Our target is bacterial thioredoxin 1: MADVYKTETITRAEVDSLDGVTVLDFGTNWCGHCRSAEPHIERALAEYPQINHIKVEDGPGRPLGRSYRVKLWPTLVFVRLGQELARVVRPTDAKVVGDAAAQATIPLSD

Our starting binder is a nanobody: EVQLVESGGGVVQPGGSLRLSCAASGFTHSRNDMYWYRQAAGIERELIASIFQLGKIEYVDSVKGRFTISRDNSENTMYLQMNSLRAEDTGLYYCAALFINRRSKEAERYWGQGTLVTVSS

This is the structural model for those sequences.
Amino acid sequence: MADVYKTETITRAEVDSLDGVTVLDFGTNWCGHCRSAEPHIERALAEYPQINHIKVEDGPGRPLGRSYRVKLWPTLVFVRLGQELARVVRPTDAKVVGDAAAQATIPLSD
Amino acid sequence: EVQLVESGGGVVQPGGSLRLSCAASGFTHSRNDMYWYRQAAGIERELIASIFQLGKIEYVDSVKGRFTISRDNSENTMYLQMNSLRAEDTGLYYCAALFINRRSKEAERYWGQGTLVTVSS
């Protein structure tokens, strides 16, 4: 209930340097799709405690969401070490979020 | 408990040098993005230098070529070497660390108390 979308306090450069897997959850507090998606997001991410979850308010003139070309809310962007690993738009169940989280946590190796 | 303690400030003449230190405790500074900010009287804090978790370093244009950020992982300490100091460099210098608060789902900055640098003839 206290988990709200907040004005960004992290820049794109800072996001790109993050060592852990992070999901940027772009949305607004007045967004019906964001409210409907929240239980699916929370249920899925509960299985991935290693993923940092940052809720970021998006809208006109918001640099972080603009840099990821976010168009619809909510949009989840999974990132690690400057690379976008997965993206989910308006999830309707926990499986869609969980599949993206699983993809984002696969170790990178050659 | 997370703490950042700045030291090394002082009074220098224009063209002089100072080395600032930021000692970290309660966390490993090399696992966090770390920053130097400065604040002149009556002005908002200004970011001047960054050292990111993976070692990437960025400077604002006004200090580029004159200031050098570095860190010593064995002492959990970040440094700012300031050369060719100018009067406009006068101010209170803060170090900061970026943390992700897992409960509030936001990035937060923790601040030291600052160390004063005065450049005057």

Picture the site in three parts: a target helix carrying Ala13, Glu14 and Ser17, a strand running from Asn52 to Lys55, and loop residues including Asp3, Lys6, Thr9 and Ile10. We number each chain sequentially, without an antibody numbering scheme.

Every effect described here comes from a model's assessment of a predicted interface, so neither structures nor outcomes are measured. At each step we mutate the best design so far, the incumbent, and compare the variant with it.

## Step 1: F52I

We begin in CDR2 with F52I, which is expected to reduce affinity sharply. The binder's Phe52 rests against Glu14 and Ser17 on the target helix, while the isoleucine variant cannot be placed reliably. A branched side chain may cover this surface less well than a flat ring.

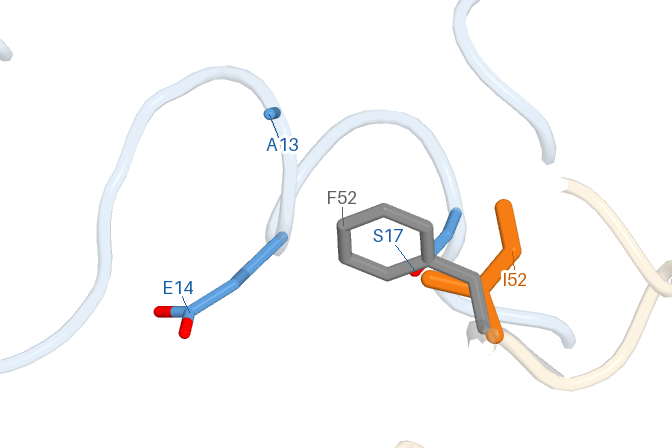
F52I is laid onto the incumbent's pose, with the old side chain gray, the new one orange, and target Ala13, Glu14 and Ser17 blue. The close-ups each come from a single predicted structure, whose polar contacts are dashed; the discussion ignores those that don't recur across predictions.

## Step 2: R109L

In CDR3, R109L also brings a large predicted loss of affinity. The binder's Arg109 hydrogen-bonds to the backbone of target Thr9 and forms a salt bridge with target Glu14. Leucine's side chain can do neither, which plausibly explains why no dependable complex emerges.

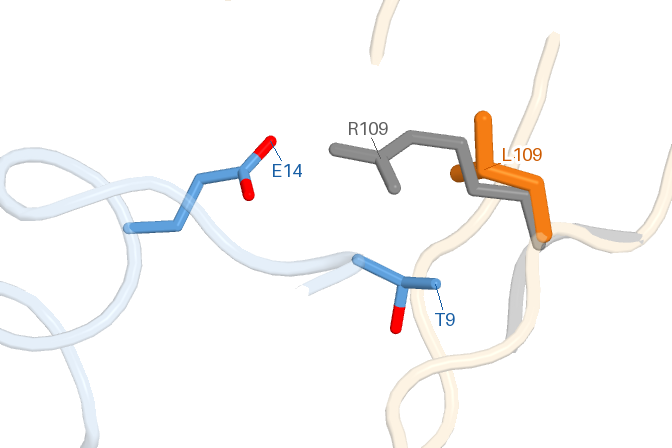
R109L is overlaid on the incumbent's pose beside target Thr9 and Glu14.

## Step 3: F52H and K105T

Now we pair F52H with K105T in CDR3, and expected affinity falls steeply. The binder's Lys105 forms salt bridges with target Asp3 and Glu42, lies along target His53 and Lys55, and bonds backbone to backbone with the latter. Threonine lacks its reach and charge, while histidine offers the helix a smaller, more polar ring. The variant's placement is uncertain, and we cannot apportion the loss.

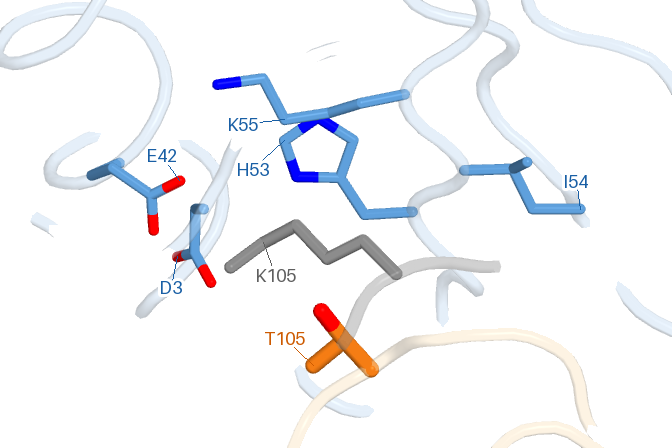
K105T is superimposed on the incumbent's pose near target Asp3, Glu42, His53 and Lys55.

## Step 4: S104D and R109K

Together, the CDR3 mutations S104D and R109K are expected to reduce affinity. The binder's Ser104 only grazes target Lys6, and without a trustworthy pose we cannot say whether aspartate engages it. Lysine at 109 keeps the charge but may not span target Thr9 and Glu14 as arginine does. Either mutation could be responsible.

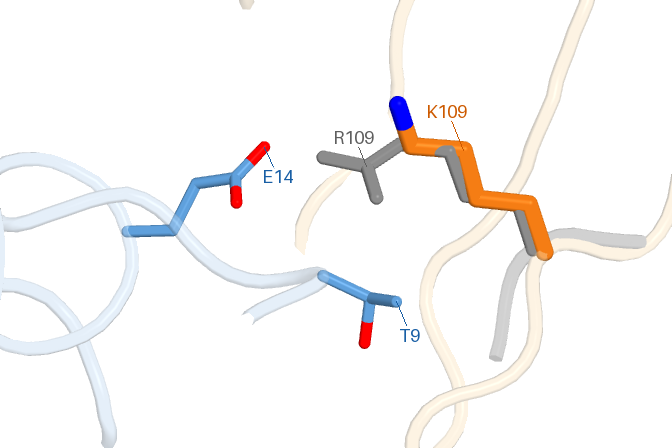
R109K appears on the incumbent's pose with target Thr9 and Glu14.

## Step 5: E58F and R102L

Combining E58F in CDR2 with R102L in CDR3 greatly reduces predicted affinity. The binder's Glu58 has no consistent partner on the target, whereas its Arg102 hydrogen-bonds to target Asn52 and the backbone of target Pro49. Losing those bonds is a plausible cause, but the mutations are not separated and the new geometry is unresolved.

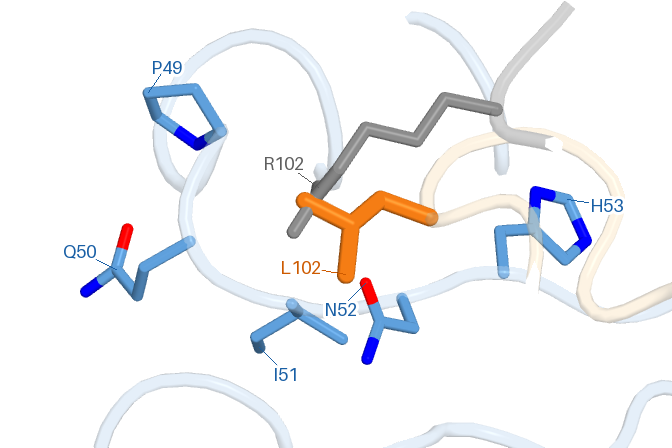
R102L is laid onto the incumbent's pose beside target Pro49 through His53.

## Step 6: L54I and R102S

With L54I in CDR2 and R102S, affinity is expected to drop. The binder's Leu54 touches target Leu81, and isoleucine changes its shape while staying hydrophobic. Serine is probably too short for arginine's hydrogen bonds, although this pair yields no firm structure and isolates neither mutation.

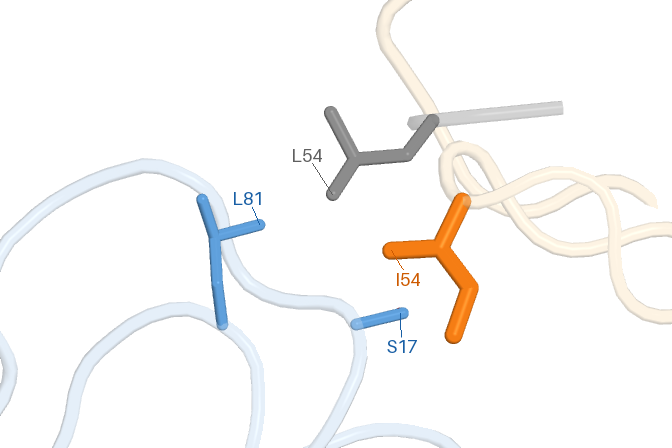
L54I is shown with target Ser17 and Leu81.

## Step 7: R109N

Next comes R109N, which is expected to reduce affinity substantially. Asparagine can donate hydrogen bonds, but it is short and neutral, and the variant has no well-defined position. Polarity alone seems insufficient to replace arginine's links to target Thr9 and Glu14.

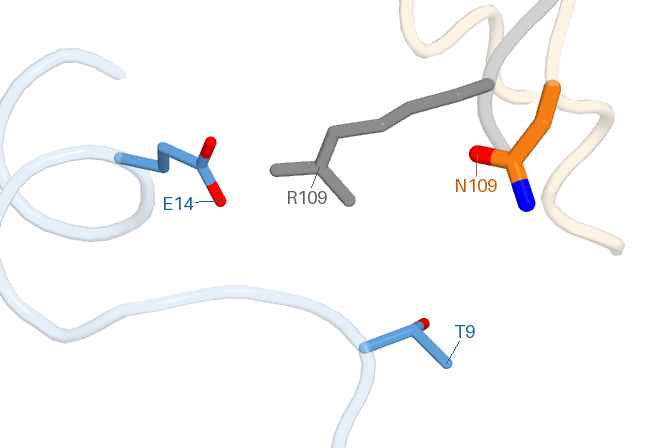
R109N is overlaid on the incumbent's pose near target Thr9 and Glu14.

## Step 8: K105Y

On its own, K105Y reduces predicted affinity. Tyrosine might still lie along the target strand, though the model is too unsure to show it. It cannot reproduce lysine's salt bridges to target Asp3 and Glu42, which suggests that charge matters here.

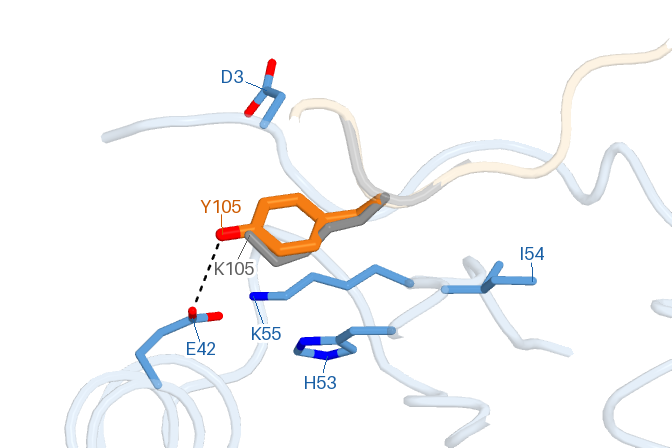
K105Y is shown among target Asp3, Glu42, His53 and Lys55.

## Step 9: L98T

A large reduction in affinity is expected from L98T, in CDR3. The binder's Leu98 nestles against target Ile10 and Glu14. We get no reliable placement with threonine, whose shorter, more polar side chain probably leaves that patch poorly covered.

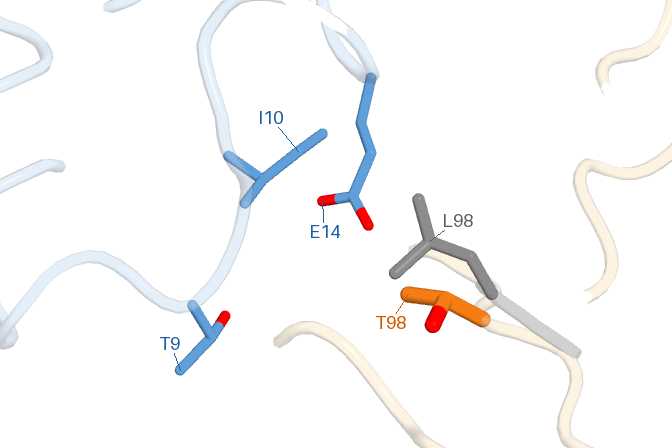
L98T is superimposed on the incumbent's pose with target Thr9, Ile10 and Glu14.

## Step 10: F52N

F52N is expected to reduce affinity too, though less severely than F52I. Again we remove the ring that lies over target Glu14 and Ser17, and again the complex is ill-defined. The contacts do not explain why asparagine costs less than isoleucine. Our starting design remains the incumbent.

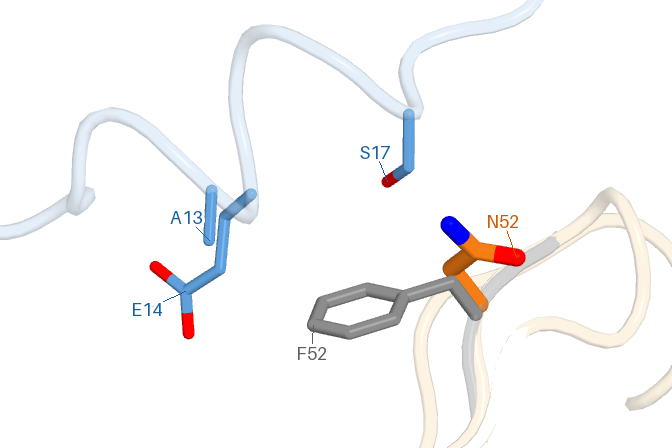
F52N appears on the incumbent's pose beside target Ala13, Glu14 and Ser17.

## Step 11: I100W

Try I100W in CDR3, and predicted affinity plunges. The binder's Ile100 fits against target Leu18, Asn52 and Ile54. Tryptophan may simply be too bulky for that partly hydrophobic space, although its own contacts cannot be assigned with confidence.

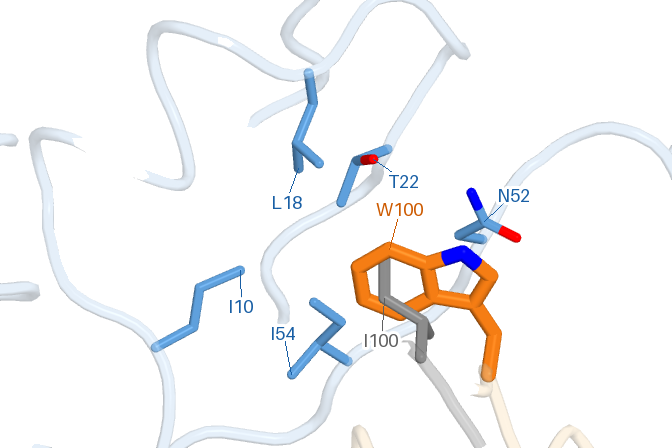
I100W is shown with target Ile10, Leu18, Thr22, Asn52 and Ile54.

## Step 12: L54N

L54N is expected to enhance affinity, and this variant becomes the incumbent. Where leucine touches target Leu81, asparagine sits against target Ser17, perhaps a better match between polar neighbours. Elsewhere, binder Ala107 gains close contact with target Thr9, binder Tyr35 loses its packing against target Glu14, and binder Asp33 comes near Glu14's like charge. The benefit may be the net result of these shifts.

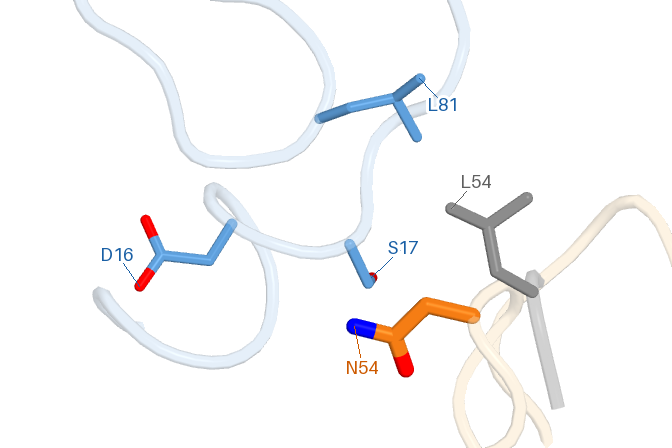
L54N is shown near target Asp16, Ser17 and Leu81.

## Step 13: Y35F

In CDR1, Y35F enhances predicted affinity further, so we carry it forward with L54N. Removing the hydroxyl sacrifices a hydrogen bond to target Glu14, but the ring now rests against that residue. The close approach between binder Asp33 and target Glu14 also disappears. Better packing and less repulsion may outweigh the lost bond.

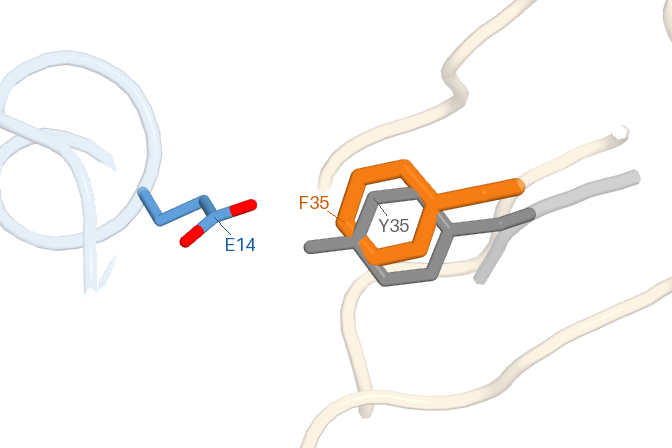
Y35F is shown beside target Glu14.

## Step 14: R109T

On this background, R109T is expected to reduce affinity severely. Threonine offers neither arginine's charge for target Glu14 nor its reach toward the backbone of target Thr9. No convincing pose results, consistent with our other replacements here.

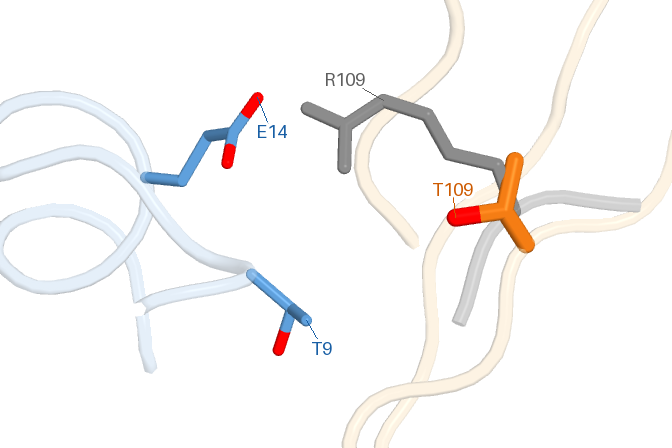
R109T is laid onto the incumbent's pose with target Thr9 and Glu14.

## Step 15: K105R

K105R leaves expected affinity about the same, so we keep lysine. Arginine preserves the salt bridges to target Asp3 and Glu42 and the backbone pairing with target Lys55. It adds a hydrogen bond to target His53 but brings its charge near that of Lys55, and these effects may cancel.

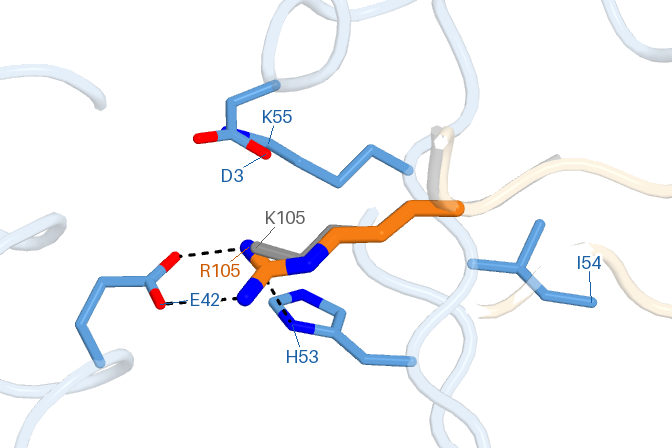
K105R is shown among target Asp3, Glu42, His53 and Lys55.

## Step 16: K105Y and A107I

When K105Y is joined by A107I in CDR3, predicted affinity falls heavily. The binder's Ala107 sits against target Thr9 and Ile10, with a backbone hydrogen bond to Thr9. Isoleucine may crowd that spot while tyrosine forfeits lysine's salt bridges. The loss exceeds that of K105Y alone, but the incumbent has changed and the pose is doubtful, so we cannot firmly blame A107I.

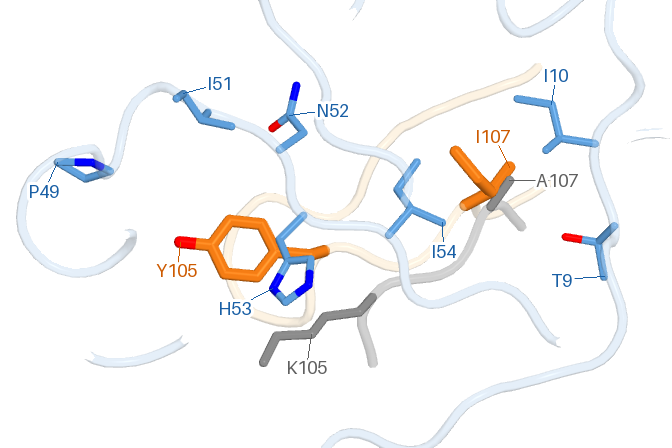
The K105Y and A107I variant is shown with target residues including Thr9, Ile10, His53 and Ile54.

## Step 17: D33N and K105D

D33N in CDR1, together with K105D, is expected to reduce affinity greatly. The binder's Asp33 hydrogen-bonds to target Ser17, as asparagine could in principle. Aspartate at 105 would face the target's acidic Asp3 and Glu42, making repulsion a likely contributor. We have neither a secure structure nor the separate mutations to confirm that.

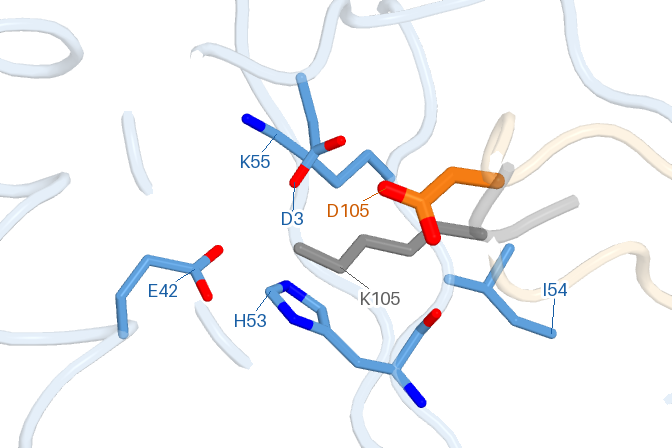
K105D is overlaid on the incumbent's pose near target Asp3, Glu42, His53 and Lys55.

## Step 18: F52Y and S104L

The pair F52Y and S104L is expected to enhance affinity, and both join the incumbent. Tyrosine retains the contacts that phenylalanine now makes with target Ala13, Glu14 and Ser17. Binder position 104 goes from brushing target Lys6 to forming a backbone hydrogen bond with it. Leucine's side chain cannot supply that bond, so it may help by positioning the loop. The credit belongs to the pair.

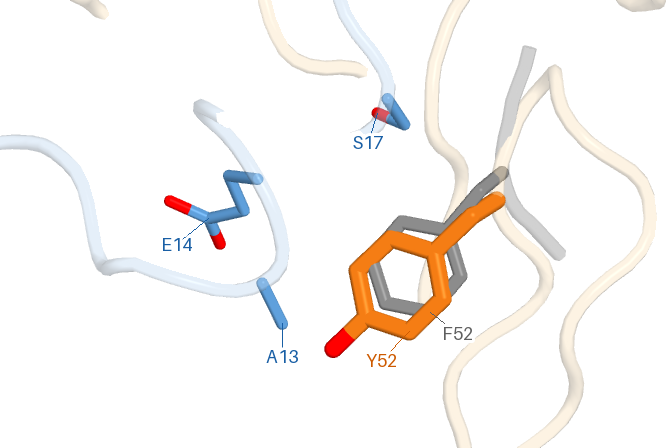
F52Y is shown against target Ala13, Glu14 and Ser17.

## Step 19: N54T

With N54T, predicted affinity is essentially unchanged, and asparagine stays. Both side chains lie against target Ser17, suggesting that more than one small polar residue suits this position.

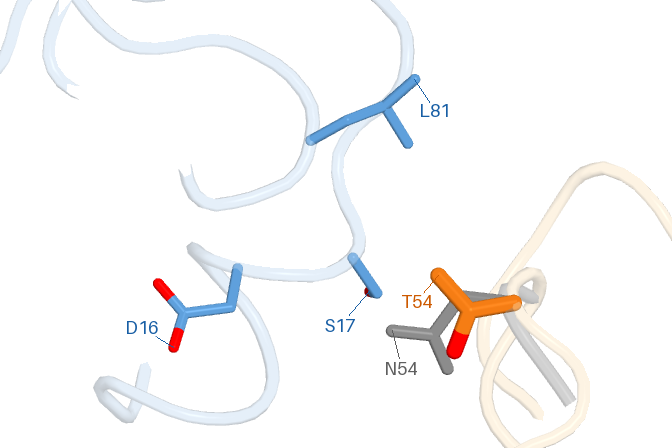
N54T is shown near target Asp16, Ser17 and Leu81.

## What this target wants

The best variant in our series carries Y35F, F52Y, L54N and S104L, which together are expected to enhance affinity greatly over the start.

Here is its sequence: EVQLVESGGGVVQPGGSLRLSCAASGFTHSRNDMFWYRQAAGIERELIASIYQNGKIEYVDSVKGRFTISRDNSENTMYLQMNSLRAEDTGLYYCAALFINRRLKEAERYWGQGTLVTVSS

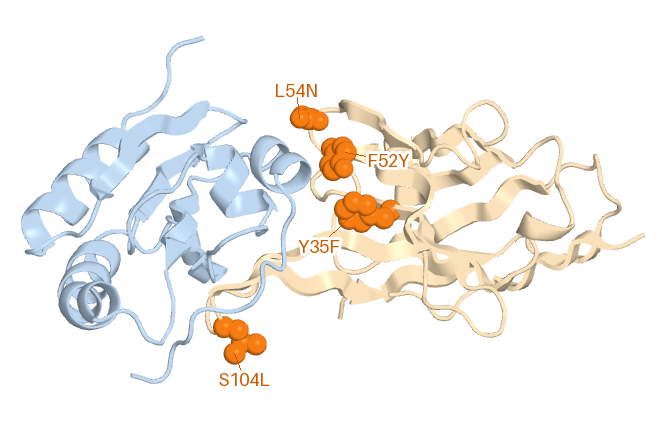
The whole final complex shows the target in pale blue and the binder in pale orange, with side chains that differ from the start as orange spheres.

So what do the predictions favor? In the binder's CDR3, they favor long, positive side chains: Arg109 for target Glu14 and the Thr9 backbone, and lysine or arginine at 105 for target Asp3 and Glu42. They also favor medium-sized hydrophobic residues, with binder Leu98 against target Ile10 and binder Ile100 against target Asn52 and Ile54. The binder's Arg102, Leu104 and small Ala107 look worth keeping, though that evidence comes only from paired mutations.

Facing the target helix, the predictions favor a binder with phenylalanine at 35, tyrosine or phenylalanine at 52, and asparagine or threonine at 54. They argue against removing the positive charge at 105 or 109, giving up the ring at 52, putting a small polar residue at 98, or enlarging position 100 to tryptophan.